The target is Venom protein family 1 protein 1.

Target sequence: MKSFIVVLCCLFAITYGQTDLPAIRRNARFQRNLALVALHNQIFGAEGVENGLAKTQEEKVCILNVKEAALEEGNIVLDETVGKIIPEVERLSTSGTEAEIKAFLDKTDYPAYKKSAMNEFKQKIMTWIPAVQGKMAACRK

Starting binder: MDELKKAAKDFLKKAIEFQKENLDDAMDDEEIKFYEEMFEDVDYSWYEELKEEEGELKFFKEALE

Co-folded model of the target and the binder:
């Protein structure tokens, strides 16, 4: 009797919130890709503003170097937030056993993960983007 | 400037439509609004370089692989 109720509750949880591994992989990769474009848009936008204020070529080269470093750092920002799940999903997709994939799917509430990861990304860039632009502005002093 | 601003907004609209058509668990209104804010009117003069890399839709289609 308890086993039947537990099985039923698990079935509802699986049906209600379940996506398969390929669906999670596609969504997670899309989310990282869109966030990457948005992040690049913000970094290049900051570069555009600061280049418009720069008076010398030396200042513009300094701003460019800050931009290039920020583009590299941006991958870390993405991988710590919206891309956090991707290494495990790619590993499971490539070489995961059926048991490993099932355990991952049973433990993973992907819709909840996605919202949490997006919020982490939002919080991270709220301070990081202004800091990048501040480094560019320091080039003009 | 207005042309680049429109291109960036058009890119986001394409991305939103792509994910509705091709992905389970589409972005909700709050997630979309966040991206709309990140694509707000700012200097997008750099966006011509992004357009030259043409791969916006290809970029998202690779997620389907």
């Amino acid at each position: 009797m308890k086993s039947f109720i537990v099985v039923l509750c698990c079935l509802f949880a699986i049906t209600y919130g379940q996506t398969d591994l390929p669906a999670i992989r596609r969504n997670a990769r899309f989310q990282r890709n869109l966030a990457l474009v948005a992040l690049h848009n913000q970094i290049f936008g900051a570069e555009g503003v600061e280049n418009g204020l720069a008076k010398t070529q030396e200042e513009k080269v300094c701003i460019l170097n800050v931009k290039e470093a920020a583009l590299e750092e941006g991958n870390i920002v993405l991988d710590e937030t919206v891309g956090k799940i991707i290494p495990e999903v790619e590993r499971l997709s490539t070489s995961g056993t059926e048991a490993e994939i099932k355990a991952f799917l049973d433990k993973t509430d992907y819709p909840a993960y996605k919202k949490s990861a997006m919020n982490e990304f939002k919080q991270k860039i709220m301070t990081w983007i202004p800091a990048v632009q501040g480094k560019m502005a320091a080039c003009r002093k | 400037m207005d042309e680049l601003k429109k291109a960036a907004k058009d890119f986001l609209k394409k991305a939103i439509e792509f994910q509705k058509e091709n992905l389970d668990d589409a972005m909700d209104d709050e997630e979309i609004k966040f991206y709309e804010e990140m694509f707000e009117d700012v200097d997008y003069s750099w966006y011509e370089e992004l357009k030259e890399e043409e791969g916006e839709l290809k970029f998202f289609k690779e997620a389907l692989e």

All structures and binding outcomes here are computed, not measured.

Binder loop residue A26 grazes target K114, and Q19 in helix 1 rests on target F30. Is Q19->S + A26->P likely to hurt the interaction?

No, it is predicted to help greatly, and this mutant becomes the parent. S19 still meets target F30, while P26 gains a backbone hydrogen bond to target K114. Proline may stiffen the loop in a useful shape, though neither swap is tested alone.

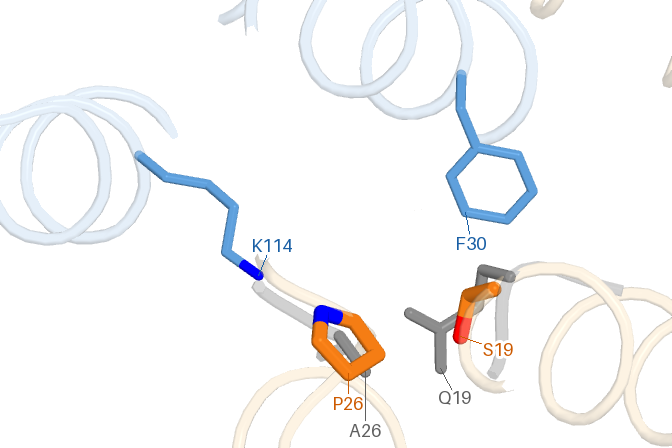
Q19->S + A26->P beside target F30 and K114, with old side chains gray, new ones orange and target residues blue. Dashes in these pictures mark polar contacts in a single prediction; the text follows the consensus of the predictions, so the two can differ.

The parent's D24 contacts target A23 and N27, D43 skims target N41, F44 and G45, and E65 bonds with target R25. D24->L + D43->E + E65->S would impair recognition: true?

Not true; predicted recognition holds about steady, and the parent stays. L24 adds target T19, E43 remains peripheral, and S65 adds a hydrogen bond to target R29. The backbone bonds at 24 and 65 survive, perhaps making side-chain identity secondary.

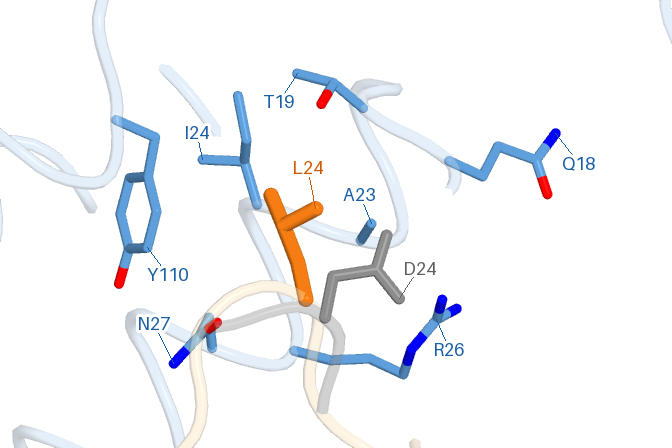
D24->L near target T19, A23 and N27.

Binder L23 lies against target R26, N27 and F30, and A63 in helix 4 also touches F30. Is L23->A + A63->H a stronger binder, weaker, or unchanged?

Much weaker, by prediction. The binder shifts, A23 has no stable contact, and H63 only brushes target R29. Both swaps give up packing on target F30, a plausible cause.

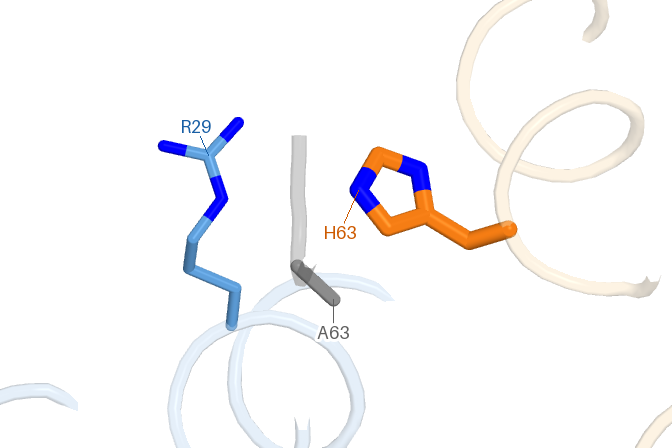
A63->H near target R29.

Binder M27 covers target F30 and L34, alongside L23 on the same target helix. Would L23->S + M27->W harm the interaction?

Yes, the predicted harm is severe, and no reliable binding arrangement emerges. Serine may strip away nonpolar surface, while tryptophan may be too bulky.

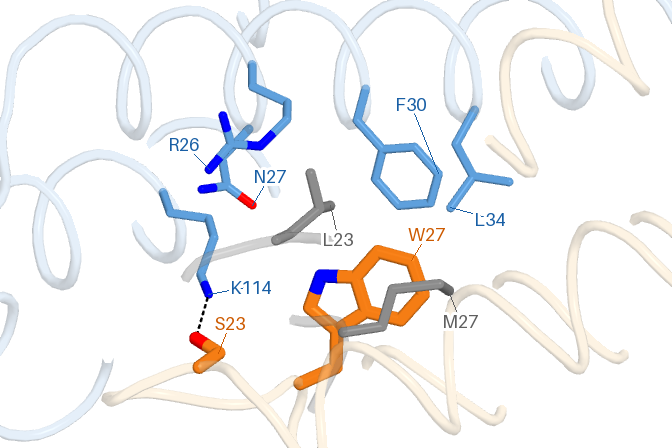
L23->S + M27->W with target R26, N27, F30 and L34.

Around the start of binder helix 3, D43 and S45 only skirt target F44, while W46 packs against it and target V37. Is it true that D43->S + S45->E + W46->F impairs recognition?

No, predicted recognition improves, making this the parent. S43 gains a backbone hydrogen bond to target N41, F46 packs on that residue too, and all three new residues contact target F44. The smaller ring may let this segment settle closer.

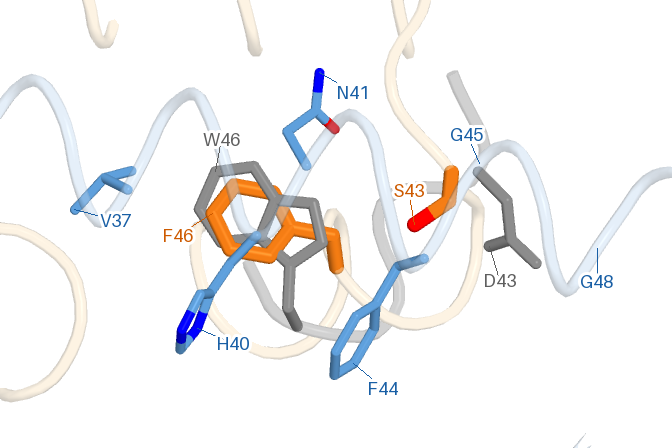
D43->S + W46->F with target V37, N41 and F44.

In binder helix 2, F34 nestles among target M118, F121, K122 and I125; A63 touches target R29 and F30. Where does F34->M + A63->S belong: stronger, weaker or no change?

Far weaker in the prediction, with no dependable placement. Flexible methionine may fill that patch less well than a flat ring, or polar serine may suit target F30 poorly.

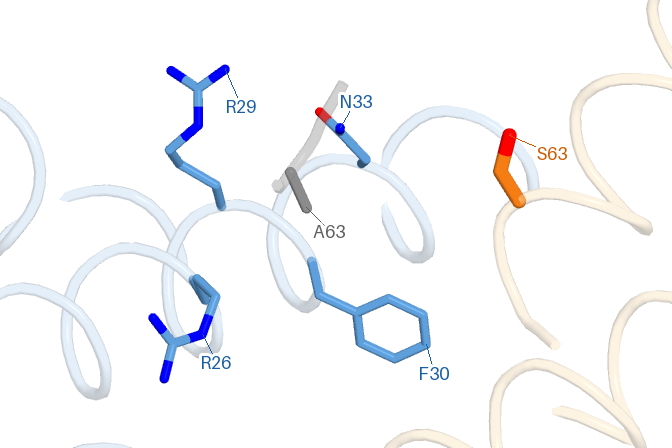
A63->S near target R29 and F30.

Binder Y35 packs against target L34, A35, A38 and M118 and hydrogen-bonds to the A35 backbone. L23 covers target F30, and K13 has no lasting contact. Should K13->E + L23->F + Y35->F hurt?

Yes, it is predicted to hurt. Both phenylalanines keep their packing partners, but F35 lacks the hydroxyl for the hydrogen bond. That loss is a reasonable suspect, though unproven.

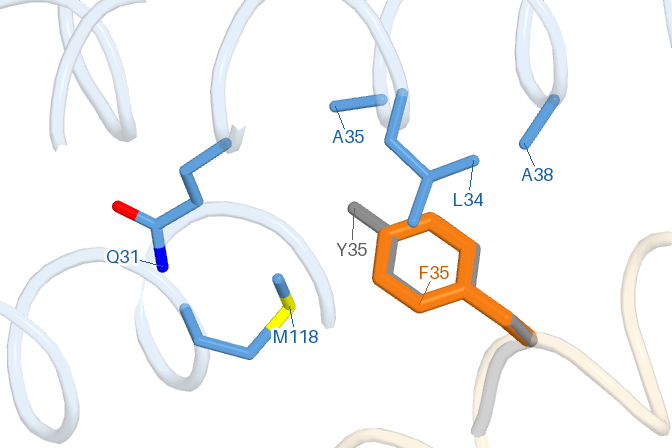
Y35->F among target L34, A35, A38 and M118.

The parent's Y35 sits on that nonpolar patch, and A63 adjoins target R29 and F30. True or false: Y35->R + A63->V would impair recognition?

True; predicted recognition collapses, leaving no credible pose. Arginine would bring charge into a greasy site, and branched valine might crowd position 63.

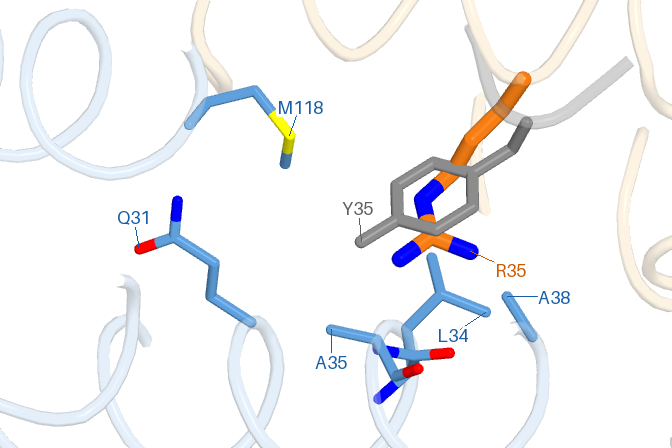
Y35->R with target L34, A35, A38 and M118.

Binder D41 makes a backbone hydrogen bond with target N41, while binder K51 and E56 lack steady contacts. Is D41->N + K51->L + E56->A stronger, weaker or unchanged?

Essentially unchanged in predicted binding, so the parent stays. The backbone bond persists and the other two positions still miss the target, which probably explains the tolerance.

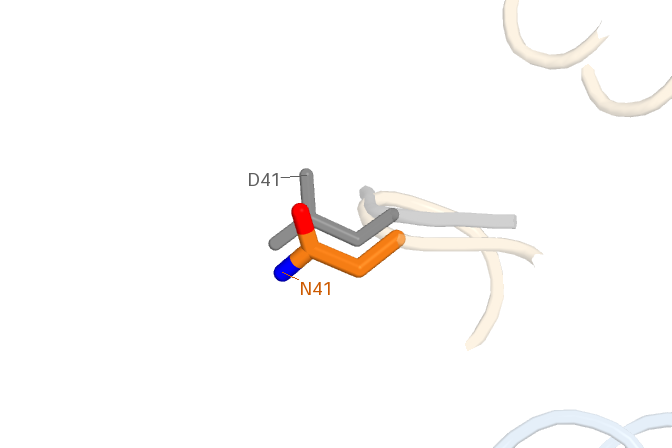
D41->N, with no target residue near enough to draw.

Binder M38 reaches target A38, Q42 and I125, and S43 contacts target N41 and F44. Might M38->Q + S43->E damage the interaction?

Yes, heavily, according to the prediction. The binder moves, Q38 loses target Q42 and I125, and E43 disengages. Glutamate at 43 was tolerated in an earlier parent, so suspicion leans toward polar glutamine replacing a hydrophobic side chain.

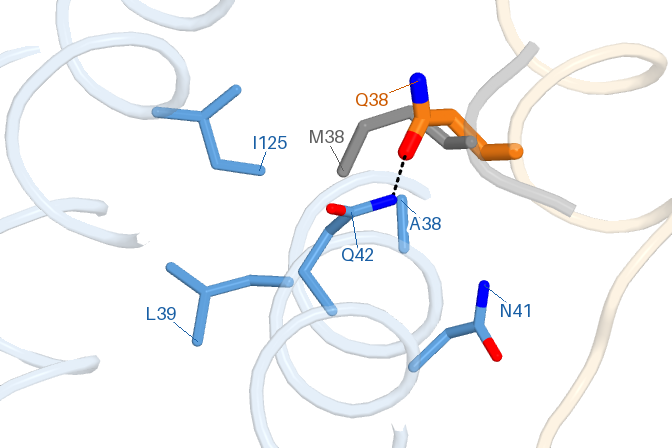
M38->Q with target A38, Q42 and I125.

Together, binder F34, Y35 and M38 bridge the target helices bearing A38 and M118. Does F34->I + Y35->F + M38->F impair recognition?

It does, with a steep predicted decline. In a shifted pose, I34 and F35 lose steady contact, and F38 keeps only target A38. All three remain hydrophobic, suggesting that shape matters as well as greasiness.

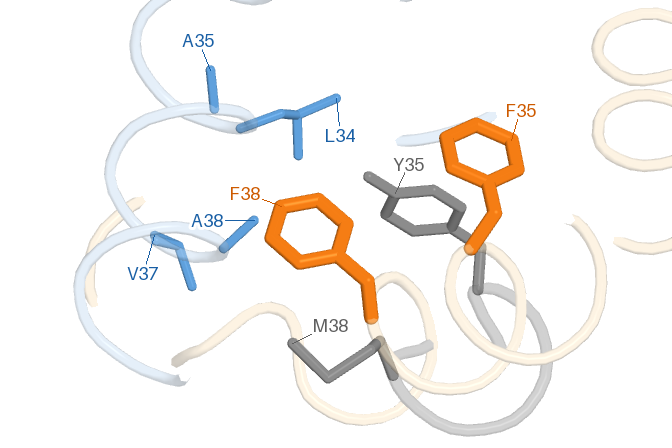
Y35->F + M38->F near target L34, A35, V37 and A38.

Binder F39 lies over target L34, V37, A38 and N41, while L23 touches target F30 and E45 touches target F44. Which fits L23->W + F39->H + E45->L: stronger, weaker or no change?

Much weaker, as modelled, with no trustworthy docking. Histidine may be too polar for that surface, or tryptophan too large at 23.

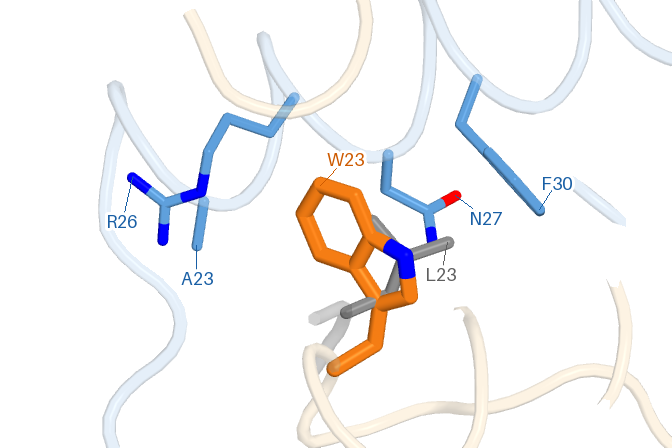
L23->W near target R26, N27 and F30.

Binder D25 forms a salt bridge with target K114, F34 packs around target F121, and A63 meets target F30. Is D25->T + F34->Q + A63->D likely to hurt?

Yes, predicted binding falls sharply and no convincing complex forms. The swaps remove a charge partner and put polar groups at two packing sites; any could be responsible.

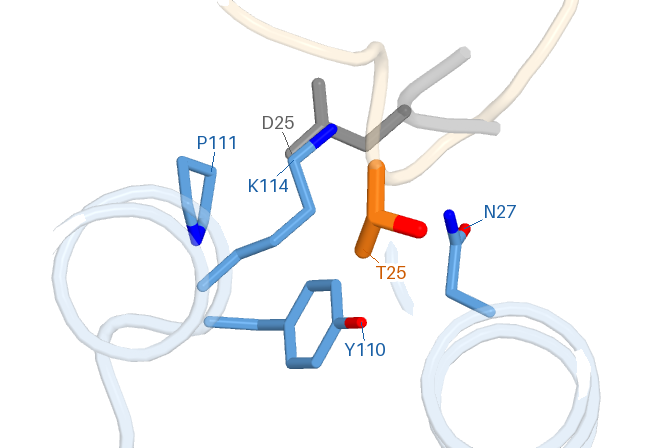
D25->T near target N27, Y110, P111 and K114.

Binder L23 contacts target R26, N27 and F30, whereas Y47 and L50 in helix 3 have no stable target partners. L23->F + Y47->F + L50->F would impair recognition: true?

Not true; the prediction improves, and this becomes the parent. F23 keeps the same partners, F47 reaches target N41, and F50 reaches target V37. The wider packing may explain the gain. L23->F also appeared in a weaker mutant, so its own contribution is uncertain.

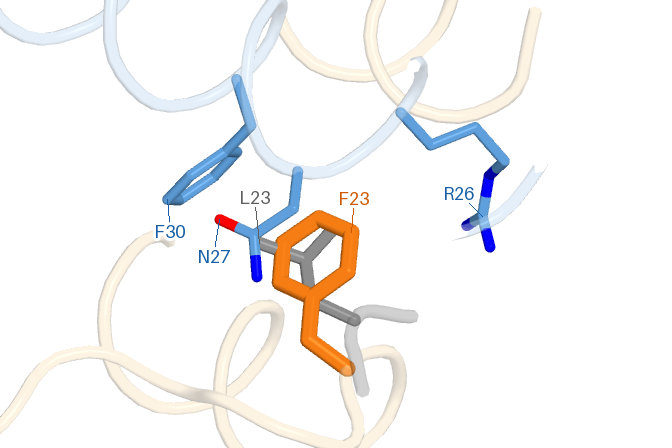
L23->F against target R26, N27 and F30.

The parent's A15 and F23 both touch target F30, and M38 touches target A38, Q42 and I125. Does A15->Y + F23->Y + M38->L bind more strongly, more weakly or the same?

Far more weakly, by prediction. L38 keeps its partners and Y15 adds contacts, but Y23 loses target R26, and the binder loop loses backbone bonds to target N27 and K114. Bulk at 15 may displace that loop.

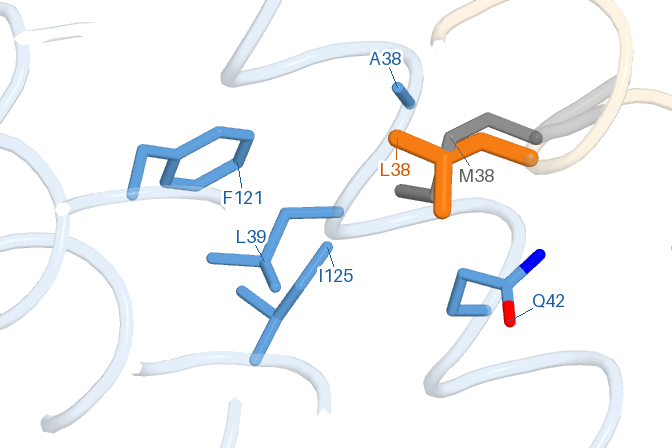
M38->L with target A38, Q42 and I125.

Binder E31 pairs with target K114 and packs on target M118, A15 touches target F30, and V42 grazes target N41. Would A15->F + E31->V + V42->Q hurt the interaction?

Yes, the predicted loss is large. F15 adds target L34 and Q42 merely brushes target G45, while V31 cannot form the salt bridge. Binder D25 again loses its bond to target N27, so crowding at 15 and the missing charge are both plausible causes.

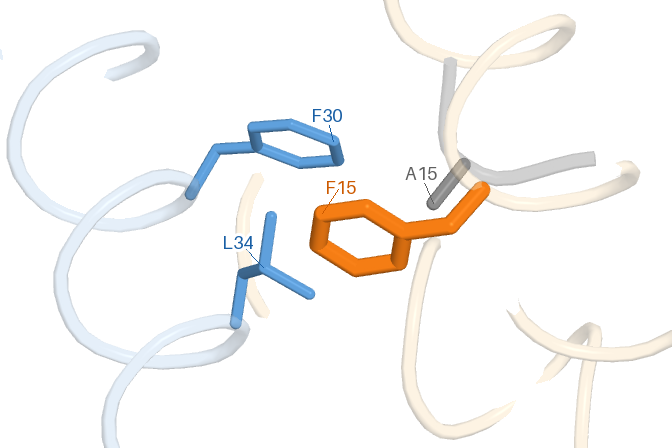
A15->F beside target F30 and L34.

Binder F46 spans target V37, H40, N41 and F44; F23 covers target R26, N27 and F30; E31 pairs with target K114. Is it true that F23->E + E31->T + F46->I impairs recognition?

True, and strongly so in the prediction. E23 hydrogen-bonds to target N27 but loses R26, and I46 loses target V37. The salt bridges from binder 25 and 31 to target K114 both vanish. One new hydrogen bond apparently cannot repay these losses.

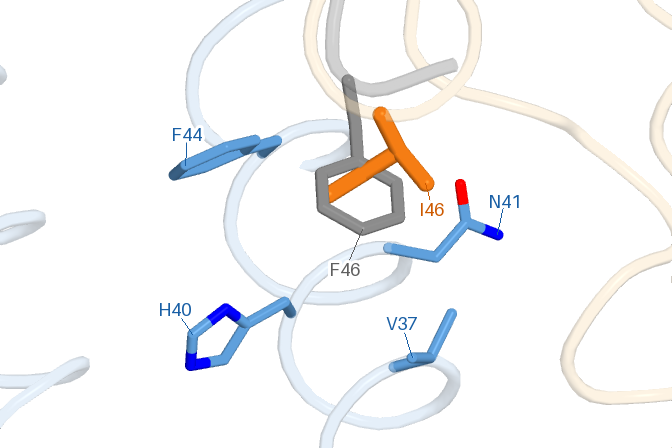
F46->I with target V37, H40, N41 and F44.

Neither binder L4 in helix 1 nor E53 in helix 3 steadily touches the target. Is L4->I + E53->N stronger, weaker or unchanged?

Stronger, by prediction, and both swaps are kept. Neither new residue makes a stable target contact, so the contacts do not explain the gain.

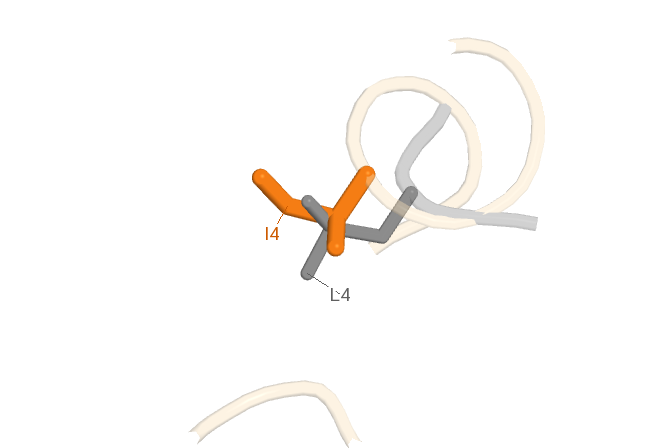
L4->I, with no target residue near enough to draw.

This mutant is the best overall, with a confidently modelled interface and far better predicted binding than the start. It carries L4->I + Q19->S + L23->F + A26->P + D43->S + S45->E + W46->F + Y47->F + L50->F + E53->N.

Final binder: MDEIKKAAKDFLKKAIEFSKENFDDPMDDEEIKFYEEMFEDVSYEFFEEFKENEGELKFFKEALE

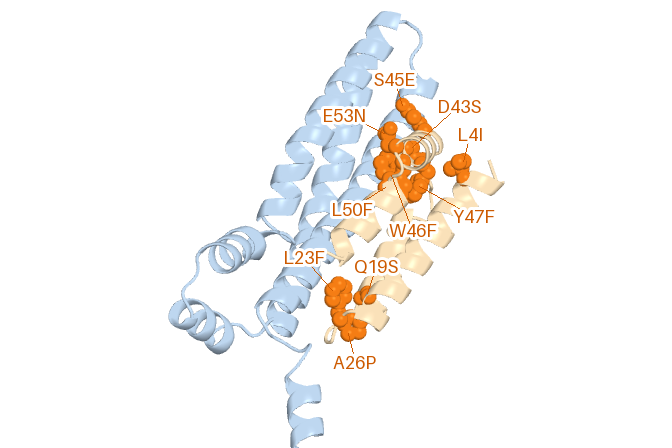
The final complex, with the target pale blue, the binder pale orange and side chains changed from the start as orange spheres.

The predictions favor broad nonpolar coverage of the target helix bearing F30, L34, V37, A38 and F44. On the binder, that means leucine or phenylalanine at 23, methionine at 27, and phenylalanines at 39, 46, 47 and 50. Binder F34, Y35 and M38 extend the interface to target M118, F121 and I125, with the tyrosine also bonding to the target backbone. Acidic binder residues at 25 and 31 suit target K114, while P26 and S43 supply backbone bonds to target K114 and N41.

The predictions disfavor mutants with large rings at binder position 15, small or charged residues at 23, polar replacements at 34, 38 or 39, or substitutes for Y35 or A63. Because every swap came with others, these preferences are inferences from combinations.